The starting design was a 118-residue nanobody set against a helical face of its target, a four-helix bundle protein from Chloroflexales, shown here as what may be a single domain.

Target: MTPFEQQLMERLEDYALRIIAVYNALPDYPASGHQVAQVLGKQLLRSGTSVGANYAEAIRSHSLADKAARQQICIKELEETAYWLRLLVKADLIAALRLESLLAETSELTAIFVASVCKLKNET

Starting design: QVQLVESGGGLVQAGGSLRLSCVVSGSISSDDLMGWYRQAPGKQRELVAAITGKGNTFYVDSVKGRFTISKDNAKKTVYLQMNSLKPEDTADYFCNLRNAITGEGEVWGQGTQVTVSS

The predicted pose of the binder on its target:
Amino acid sequence: MTPFEQQLMERLEDYALRIIAVYNALPDYPASGHQVAQVLGKQLLRSGTSVGANYAEAIRSHSLADKAARQQICIKELEETAYWLRLLVKADLIAALRLESLLAETSELTAIFVASVCKLKNET
Amino acid sequence: QVQLVESGGGLVQAGGSLRLSCVVSGSISSDDLMGWYRQAPGKQRELVAAITGKGNTFYVDSVKGRFTISKDNAKKTVYLQMNSLKPEDTADYFCNLRNAITGEGEVWGQGTQVTVSS
Repeated sequence: MTPFEQQLMERLEDYALRIIAVYNALPDYPASGHQVAQVLGKQLLRSGTSVGANYAEAIRSHSLADKAARQQICIKELEETAYWLRLLVKADLIAALRLESLLAETSELTAIFVASVCKLKNET
Repeated sequence: QVQLVESGGGLVQAGGSLRLSCVVSGSISSDDLMGWYRQAPGKQRELVAAITGKGNTFYVDSVKGRFTISKDNAKKTVYLQMNSLKPEDTADYFCNLRNAITGEGEVWGQGTQVTVSS
């Protein structure tokens, strides 16, 4: 594992912990909106924590094509996570200010994987 | 002002166990994330385990099933129970606290050395 890969894995683990923290901050029973928050929160947890899991698989892959395919999945999971984060704000289940830096990180991670996939496809 | 003090490190044979403690002085918010990190010589500091204010836990793959993070809110203490220790677990172990969502207010402890001999 290269230093870049190690740093990115650690960044994705931190990202996953921030996603878990968002879930824990959502309204819970008996607060208004808790049923919607539970449904949307579970979708957020799945997509947000799947990014690092798919990148770990990409690192262990034997082929450039599989590395690229796994990182494409990372992109899809990040885009879905951004959607759930924005929806939670629009549904008034968490304040926009609390998610500002996490949404910025989501966008930055997406850009990193887009660039990585592009490089991998040029090498094949 | 929050301060973290680790203890419980030492020398242990492979296959052995150690329990690390991290005592927090100052205020802890329910929004805070506490975690254990480690740094081996010549390597970058890496996450080992984390626990949220609500008690949700996270582990890196290399320690799953061997390490358990827990906390005692009354004592303001976070623990790391380390079982089935391997030479690869040899490192300085650091306690960390920060806001779970934003990362603000990050504080590190001074660390405690764990050495696992073969």

Numbering runs sequentially along each chain, not by an antibody scheme. All structures here, and every reported gain, loss or tie, were computed rather than measured.

The binder's L33, A50 and F58 gathered around target L17, while its CDR2 residues T52, K54 and N56 hydrogen-bonded to target N24. In CDR3, I101 lay against target A21, V22 and R98. Salt bridges joined binder D31 to target R98 and binder R98 to target D14, and framework E46 sat near the like charge of target E10.

## Candidate 1: positions 31, 50 and 58

The binder changes were D to N at position 31, A to G at 50 and F to Y at 58. D31 had paired with target R98, A50 had touched L17, and F58 had touched E13 and L17. The candidate badly underperformed in silico and had no reliable docked position. Losing a charge pair and a packing methyl group could each have contributed.

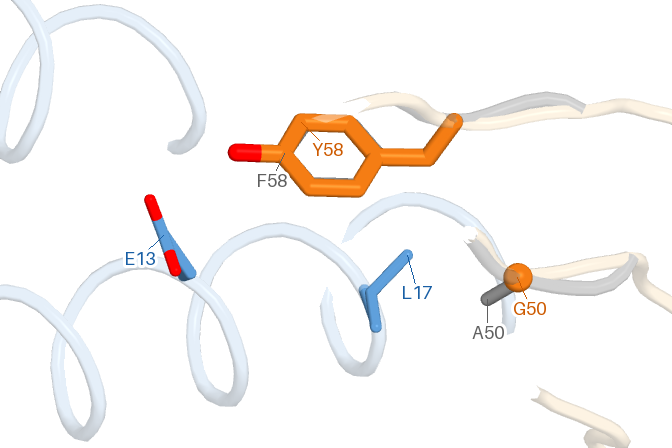
F to Y at 58 and A to G at 50, overlaid on the earlier pose near target E13 and L17, with old side chains gray, new ones orange and target residues blue. These views use one predicted model apiece and draw its polar contacts as dashes; the discussion ignores those that don't recur across predictions.

## Candidate 2: position 58

F to Y at position 58 was made alone, on the ring touching target E13 and L17. Computed binding was essentially unchanged, and the starting design stayed. Tyrosine kept the L17 contact but not E13. The added hydroxyl seemed tolerable, pointing to the other changes, or the combination, as the trouble in candidate 1.

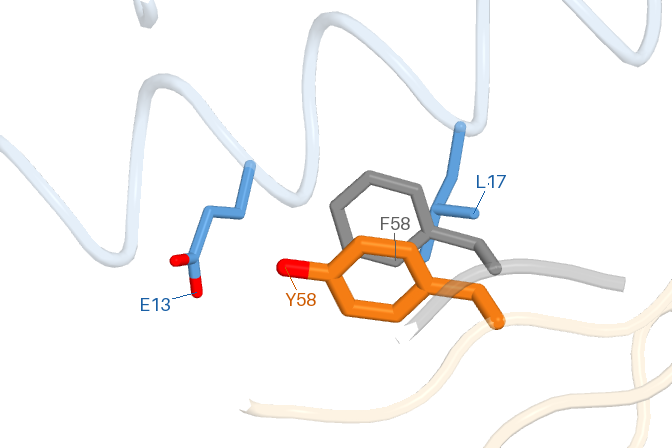
F to Y at 58, beside target E13 and L17.

## Candidate 3: positions 33, 54 and 56

This candidate combined L to Y at position 33, K to H at 54 and N to M at 56. L33 had rested on target L17, and the others had hydrogen-bonded to N24. It ranked far lower, with no trustworthy pose. Tyrosine may have crowded L17, and methionine could not replace asparagine's hydrogen bonding.

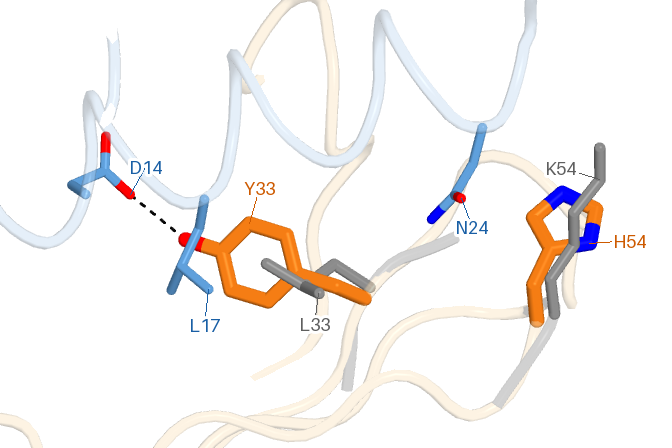
L to Y at 33 and K to H at 54, with target D14, L17 and N24.

## Candidate 4: positions 31, 98 and 101

The binder took D to T at position 31, R to K at 98 and I to F at 101. The first two had formed the salt bridges, and I101 had met target R18, A21, V22 and R98. The set was expected to reduce affinity, and its placement was uncertain. Disturbed charge pairs or the bulkier ring might have been responsible.

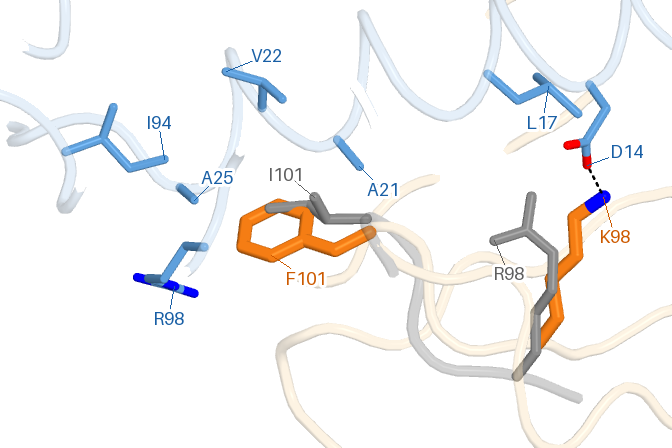
I to F at 101 and R to K at 98, with target residues including D14, A21, V22 and R98.

## Candidate 5: position 52

T to S at position 52 removed a methyl group from a residue hydrogen-bonded to target N24. Computed binding went up, and this became the working design. The serine had no persistent target contact, so the contacts did not explain the gain. A smaller side chain may simply have fitted more easily.

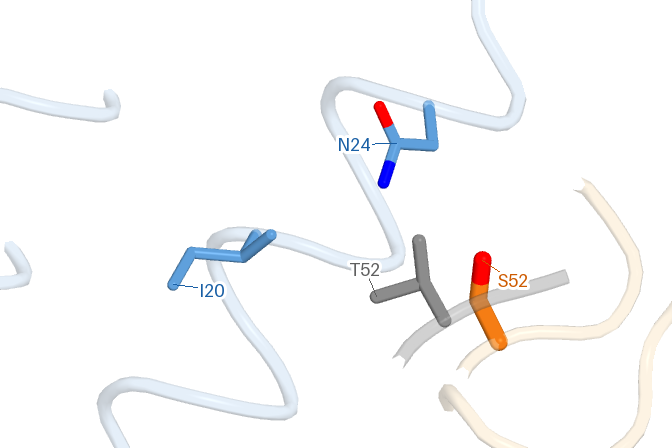
T to S at 52, near target I20 and N24.

## Candidate 6: positions 58, 100 and 101

Next came F to Y at position 58, A to G at 100 and I to L at 101. F58 had been touching target L17, A100 grazing R18 and A21, and I101 lying on A21, V22 and R98 with a backbone hydrogen bond to R18. The candidate outperformed the working design in silico and replaced it.

Y58 now covered target A16, L17 and I20, while G100 and L101 kept their predecessors' contacts. Binder S30 and S52 gained hydrogen bonds to N24, and A50 regained L17. Framework Q44 left target Q7, and E46 moved away from E10. The whole binder seemed to have settled differently, though this comparison could not credit any one change.

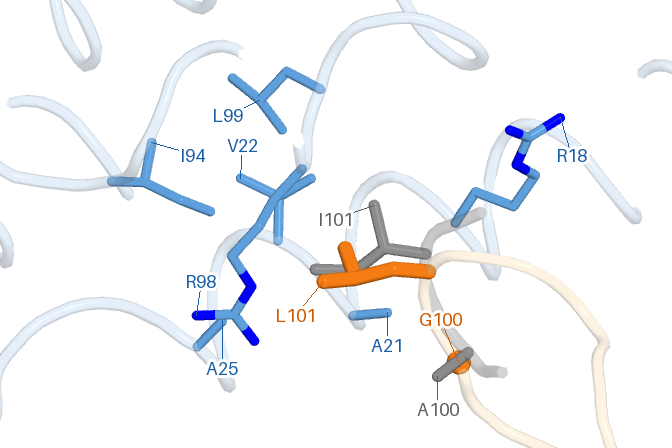
I to L at 101 and A to G at 100, with target residues including R18, A21, V22 and R98.

## Candidate 7: positions 30, 52 and 57

The changes were S to N at position 30, S to Y at 52 and T to V at 57. The S30 backbone and S52 had bonded to target N24, while T57 had only brushed I20. Computed binding fell sharply, and no pose was dependable. Tyrosine's bulk beside N24 was a plausible cause, but it was not tested alone.

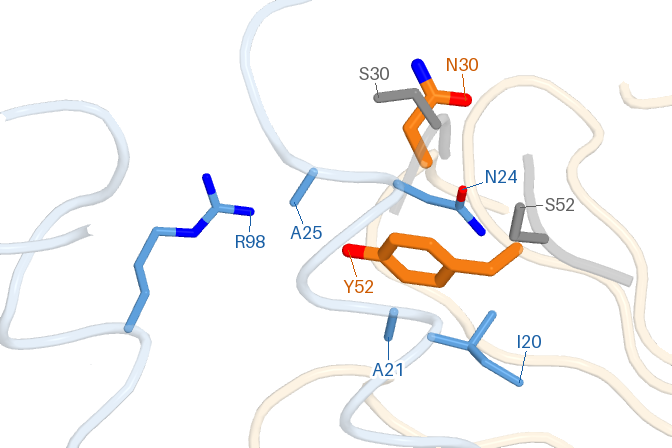
S to Y at 52 and S to N at 30, with target residues including I20, A21 and N24.

## Candidate 8: position 58

Y to N at position 58 replaced the ring lying across target A16, L17 and I20. This was expected to reduce affinity greatly, and the binder had no convincing placement. A short polar amide probably could not cover this hydrophobic patch as phenylalanine or tyrosine had.

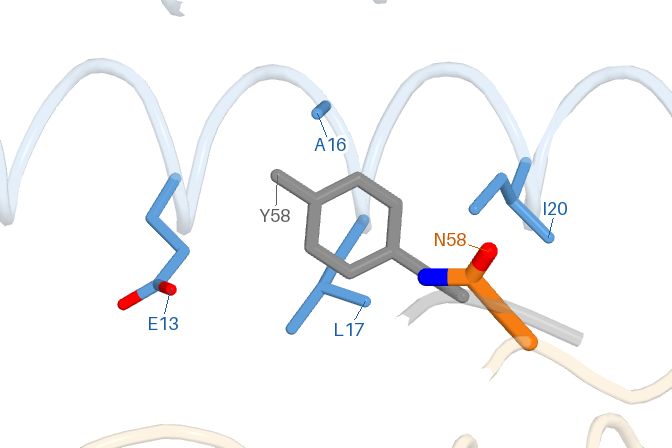
Y to N at 58, facing target E13, A16, L17 and I20.

## Candidate 9: positions 50, 53 and 100

A to G at position 50 accompanied G to L at 53 and G to Y at 100. A50 had touched target L17, the G53 backbone had bonded to N24, and G100 had skimmed R18 and A21. The candidate ranked much lower and could not be placed with confidence. Large side chains in place of glycines may have clashed or distorted the loops.

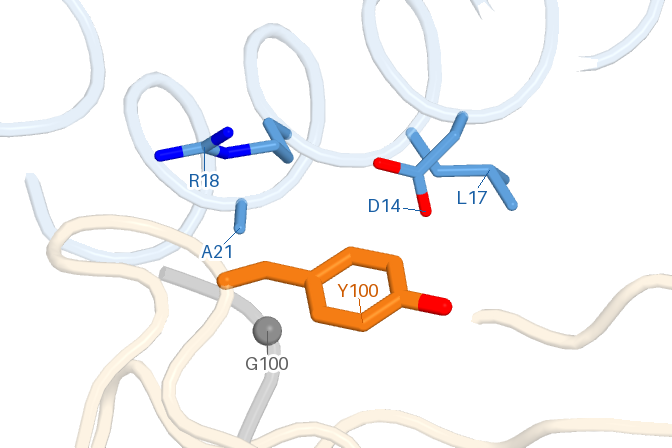
G to Y at 100, with target D14, L17, R18 and A21.

## Candidate 10: position 103

G to R at position 103 added a long, positive side chain where there had been no lasting target contact. The change was expected to enhance affinity and was carried forward. R103 formed a salt bridge with target D14 and lay along R18, while binder L101 shifted from A21 and V22 toward L99. The new charge pair and packing apparently outweighed repulsion from R18.

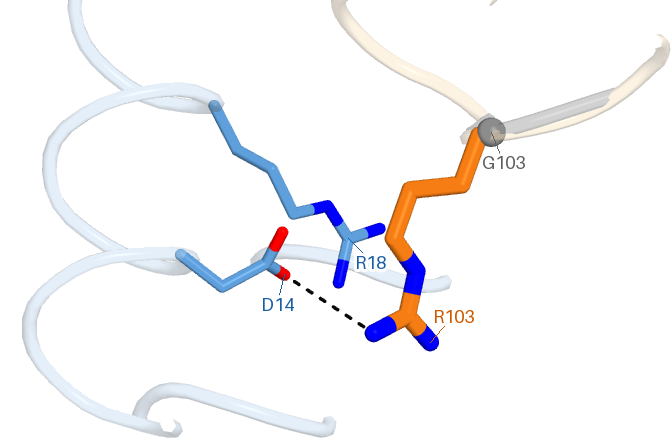
G to R at 103, beside target D14 and R18.

## Candidate 11: positions 30, 52 and 58

This set comprised S to P at position 30, S to D at 52 and Y to R at 58. The serines had bonded to target N24, and Y58 had covered A16, L17 and I20. It underperformed heavily in silico, leaving no credible pose. Proline restricts the backbone, and the new charges were probably costly to bury.

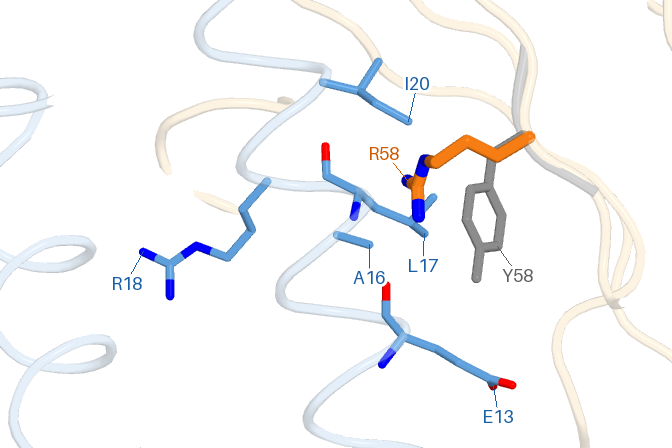
Y to R at 58, overlaid on the earlier pose near target E13, A16, L17, R18 and I20.

## Candidate 12: position 100

G to A at position 100 restored the original residue where glycine had lightly touched target L17, R18 and A21. Computed binding went down. Alanine still grazed R18 and A21, but binder L47 and A50 lost L17 and S30 lost its bond to N24, while Q44 regained Q7 and L101 regained V22. This partly reversed the shift in candidate 6, suggesting that glycine had helped the binder seat closely.

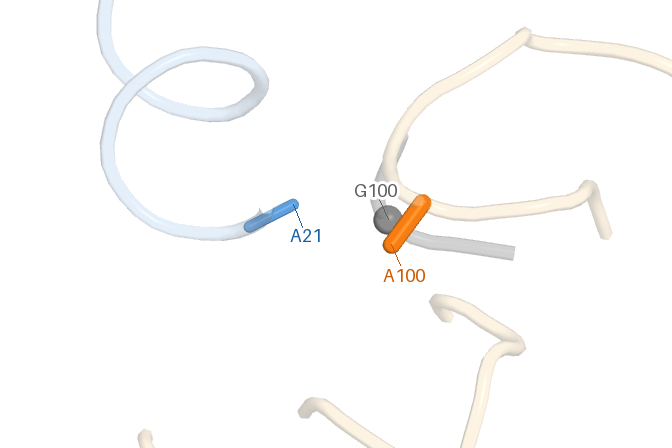
G to A at 100, next to target A21.

## Candidate 13: positions 50, 54 and 103

The changes were A to I at position 50, K to H at 54 and R to Y at 103. A50 had touched target L17, K54 had bonded to N24 and L26, and R103 had paired with D14. The candidate ranked far below the working design, without a reliable pose. Crowding at L17, altered hydrogen bonding and the lost charge were all possible causes.

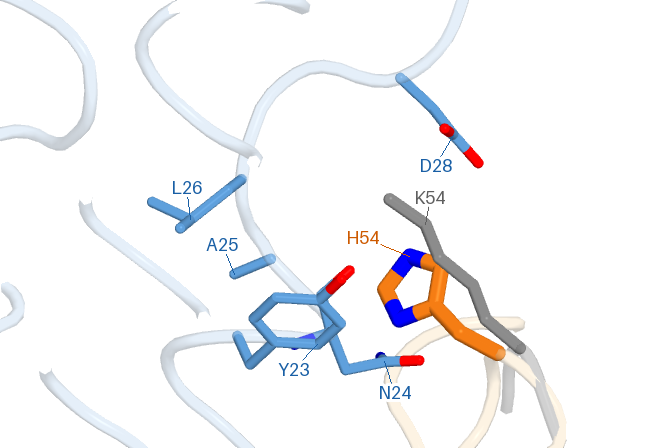
K to H at 54, overlaid on the earlier pose near target Y23, N24, A25, L26 and D28.

## Candidate 14: position 106

E to D at position 106 shortened a CDR3 residue that had no stable target contact. The candidate underperformed in silico. Aspartate made no contact either, but binder L101 slid from target L99 back to A21 and V22. The effect may have run through loop shape; direct contacts did not explain it.

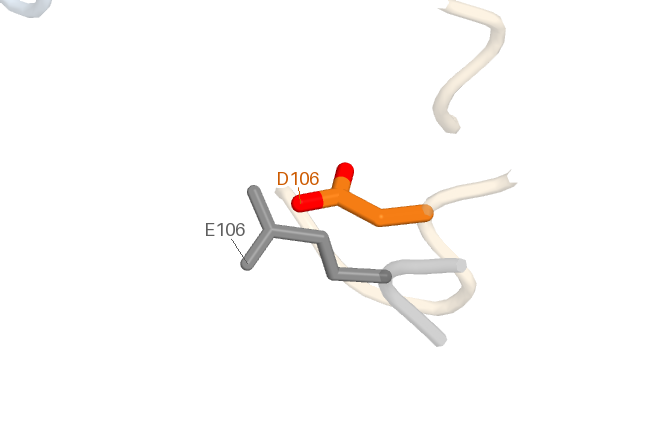
E to D at 106, with no target residue near enough to draw.

## Candidate 15: positions 56, 58 and 100

N to Y at position 56 joined Y to F at 58 and G to S at 100. N56 had touched target Y23, Y58 the A16, L17 and I20 patch, and G100 the edges of L17, R18 and A21. Computed binding declined. Y56 reached N24 as well, and F58 and S100 kept the existing contacts, but L101 lost L99 and its backbone bond to R18. A side chain at 100 was a reasonable suspect, given candidate 12.

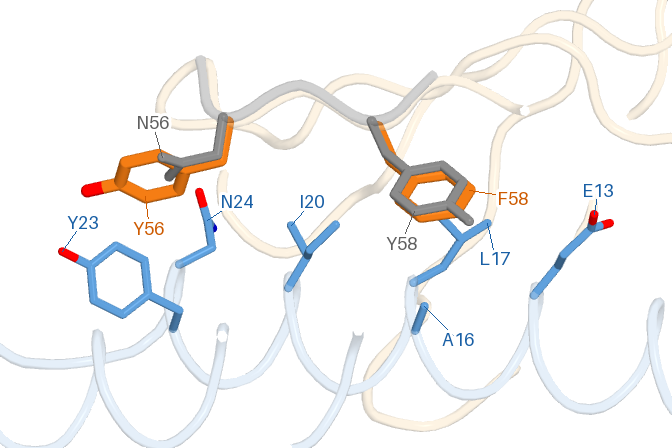
Y to F at 58 and N to Y at 56, with target residues including L17, I20, Y23 and N24.

## Candidate 16: positions 30, 52 and 58

Here the changes were S to R at position 30, S to A at 52 and Y to I at 58, again involving the serines at target N24 and the ring on A16, L17 and I20. They were expected to reduce affinity substantially. R30 kept its backbone bond and added one to L26, but A52 only packed against N24, and I58 missed A16. Binder A50 also lost L17, and L101 lost L99. The extra bond apparently could not offset the missing hydroxyl and thinner packing.

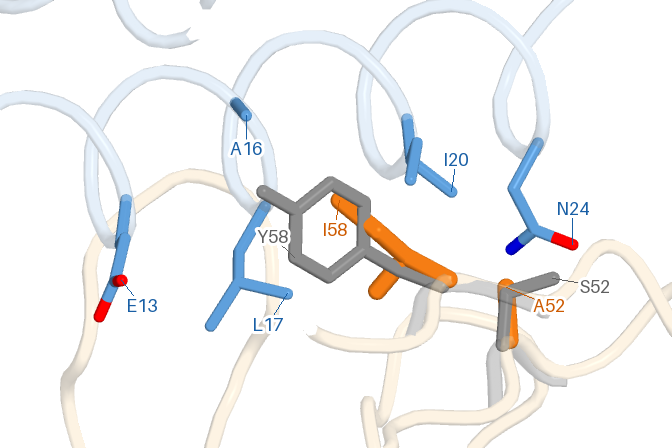
Y to I at 58 and S to A at 52, with target E13, A16, L17, I20 and N24.

## Candidate 17: position 52

S to Q at position 52 lengthened the side chain that had packed against and bonded to target N24. The candidate ranked far lower. Glutamine kept an N24 bond, added one to the L17 backbone and touched I20 and A21. However, the backbones of binder S30, G53 and K54 all lost their bonds to N24. The longer residue probably gained its own contacts by displacing its neighbors.

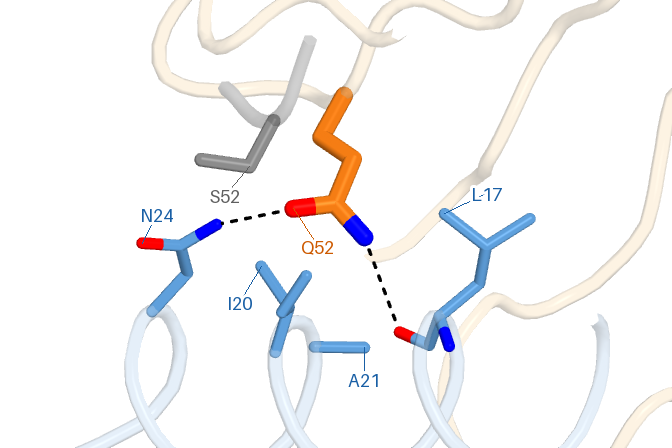
S to Q at 52, among target L17, I20, A21 and N24.

## The resulting design

Candidate 10 was the best overall, ranking far higher than the start, with a confidently predicted interface. It carried T to S at position 52, F to Y at 58, A to G at 100, I to L at 101 and G to R at 103.

Final design: QVQLVESGGGLVQAGGSLRLSCVVSGSISSDDLMGWYRQAPGKQRELVAAISGKGNTYYVDSVKGRFTISKDNAKKTVYLQMNSLKPEDTADYFCNLRNGLTREGEVWGQGTQVTVSS

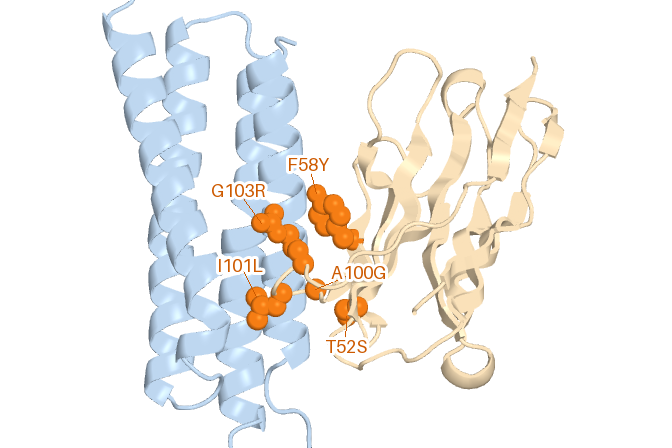
The whole final complex, with the target pale blue, the binder pale orange and side chains that differ from the start as orange spheres.

The predictions favored hydrophobic cover for target A16, L17 and I20, supplied by an aromatic ring at binder position 58, with L33, L47 and A50 around L17. At target N24, they favored a small serine at 52, leaving room for backbone hydrogen bonds from S30, G53 and K54. In CDR3, they favored glycine at 100 and arginine at 103, which joined binder R98 at target D14. The best design also kept D31 paired with target R98 and placed L101 against target R98, L99 and L102, though neither residue was tested alone.

The predictions argued against a larger residue at 52, a small polar one at 58, even a methyl group at 100, and shortening E106. New contacts did not help when they came at the expense of the hydrogen bonds around N24 or the packing around L17.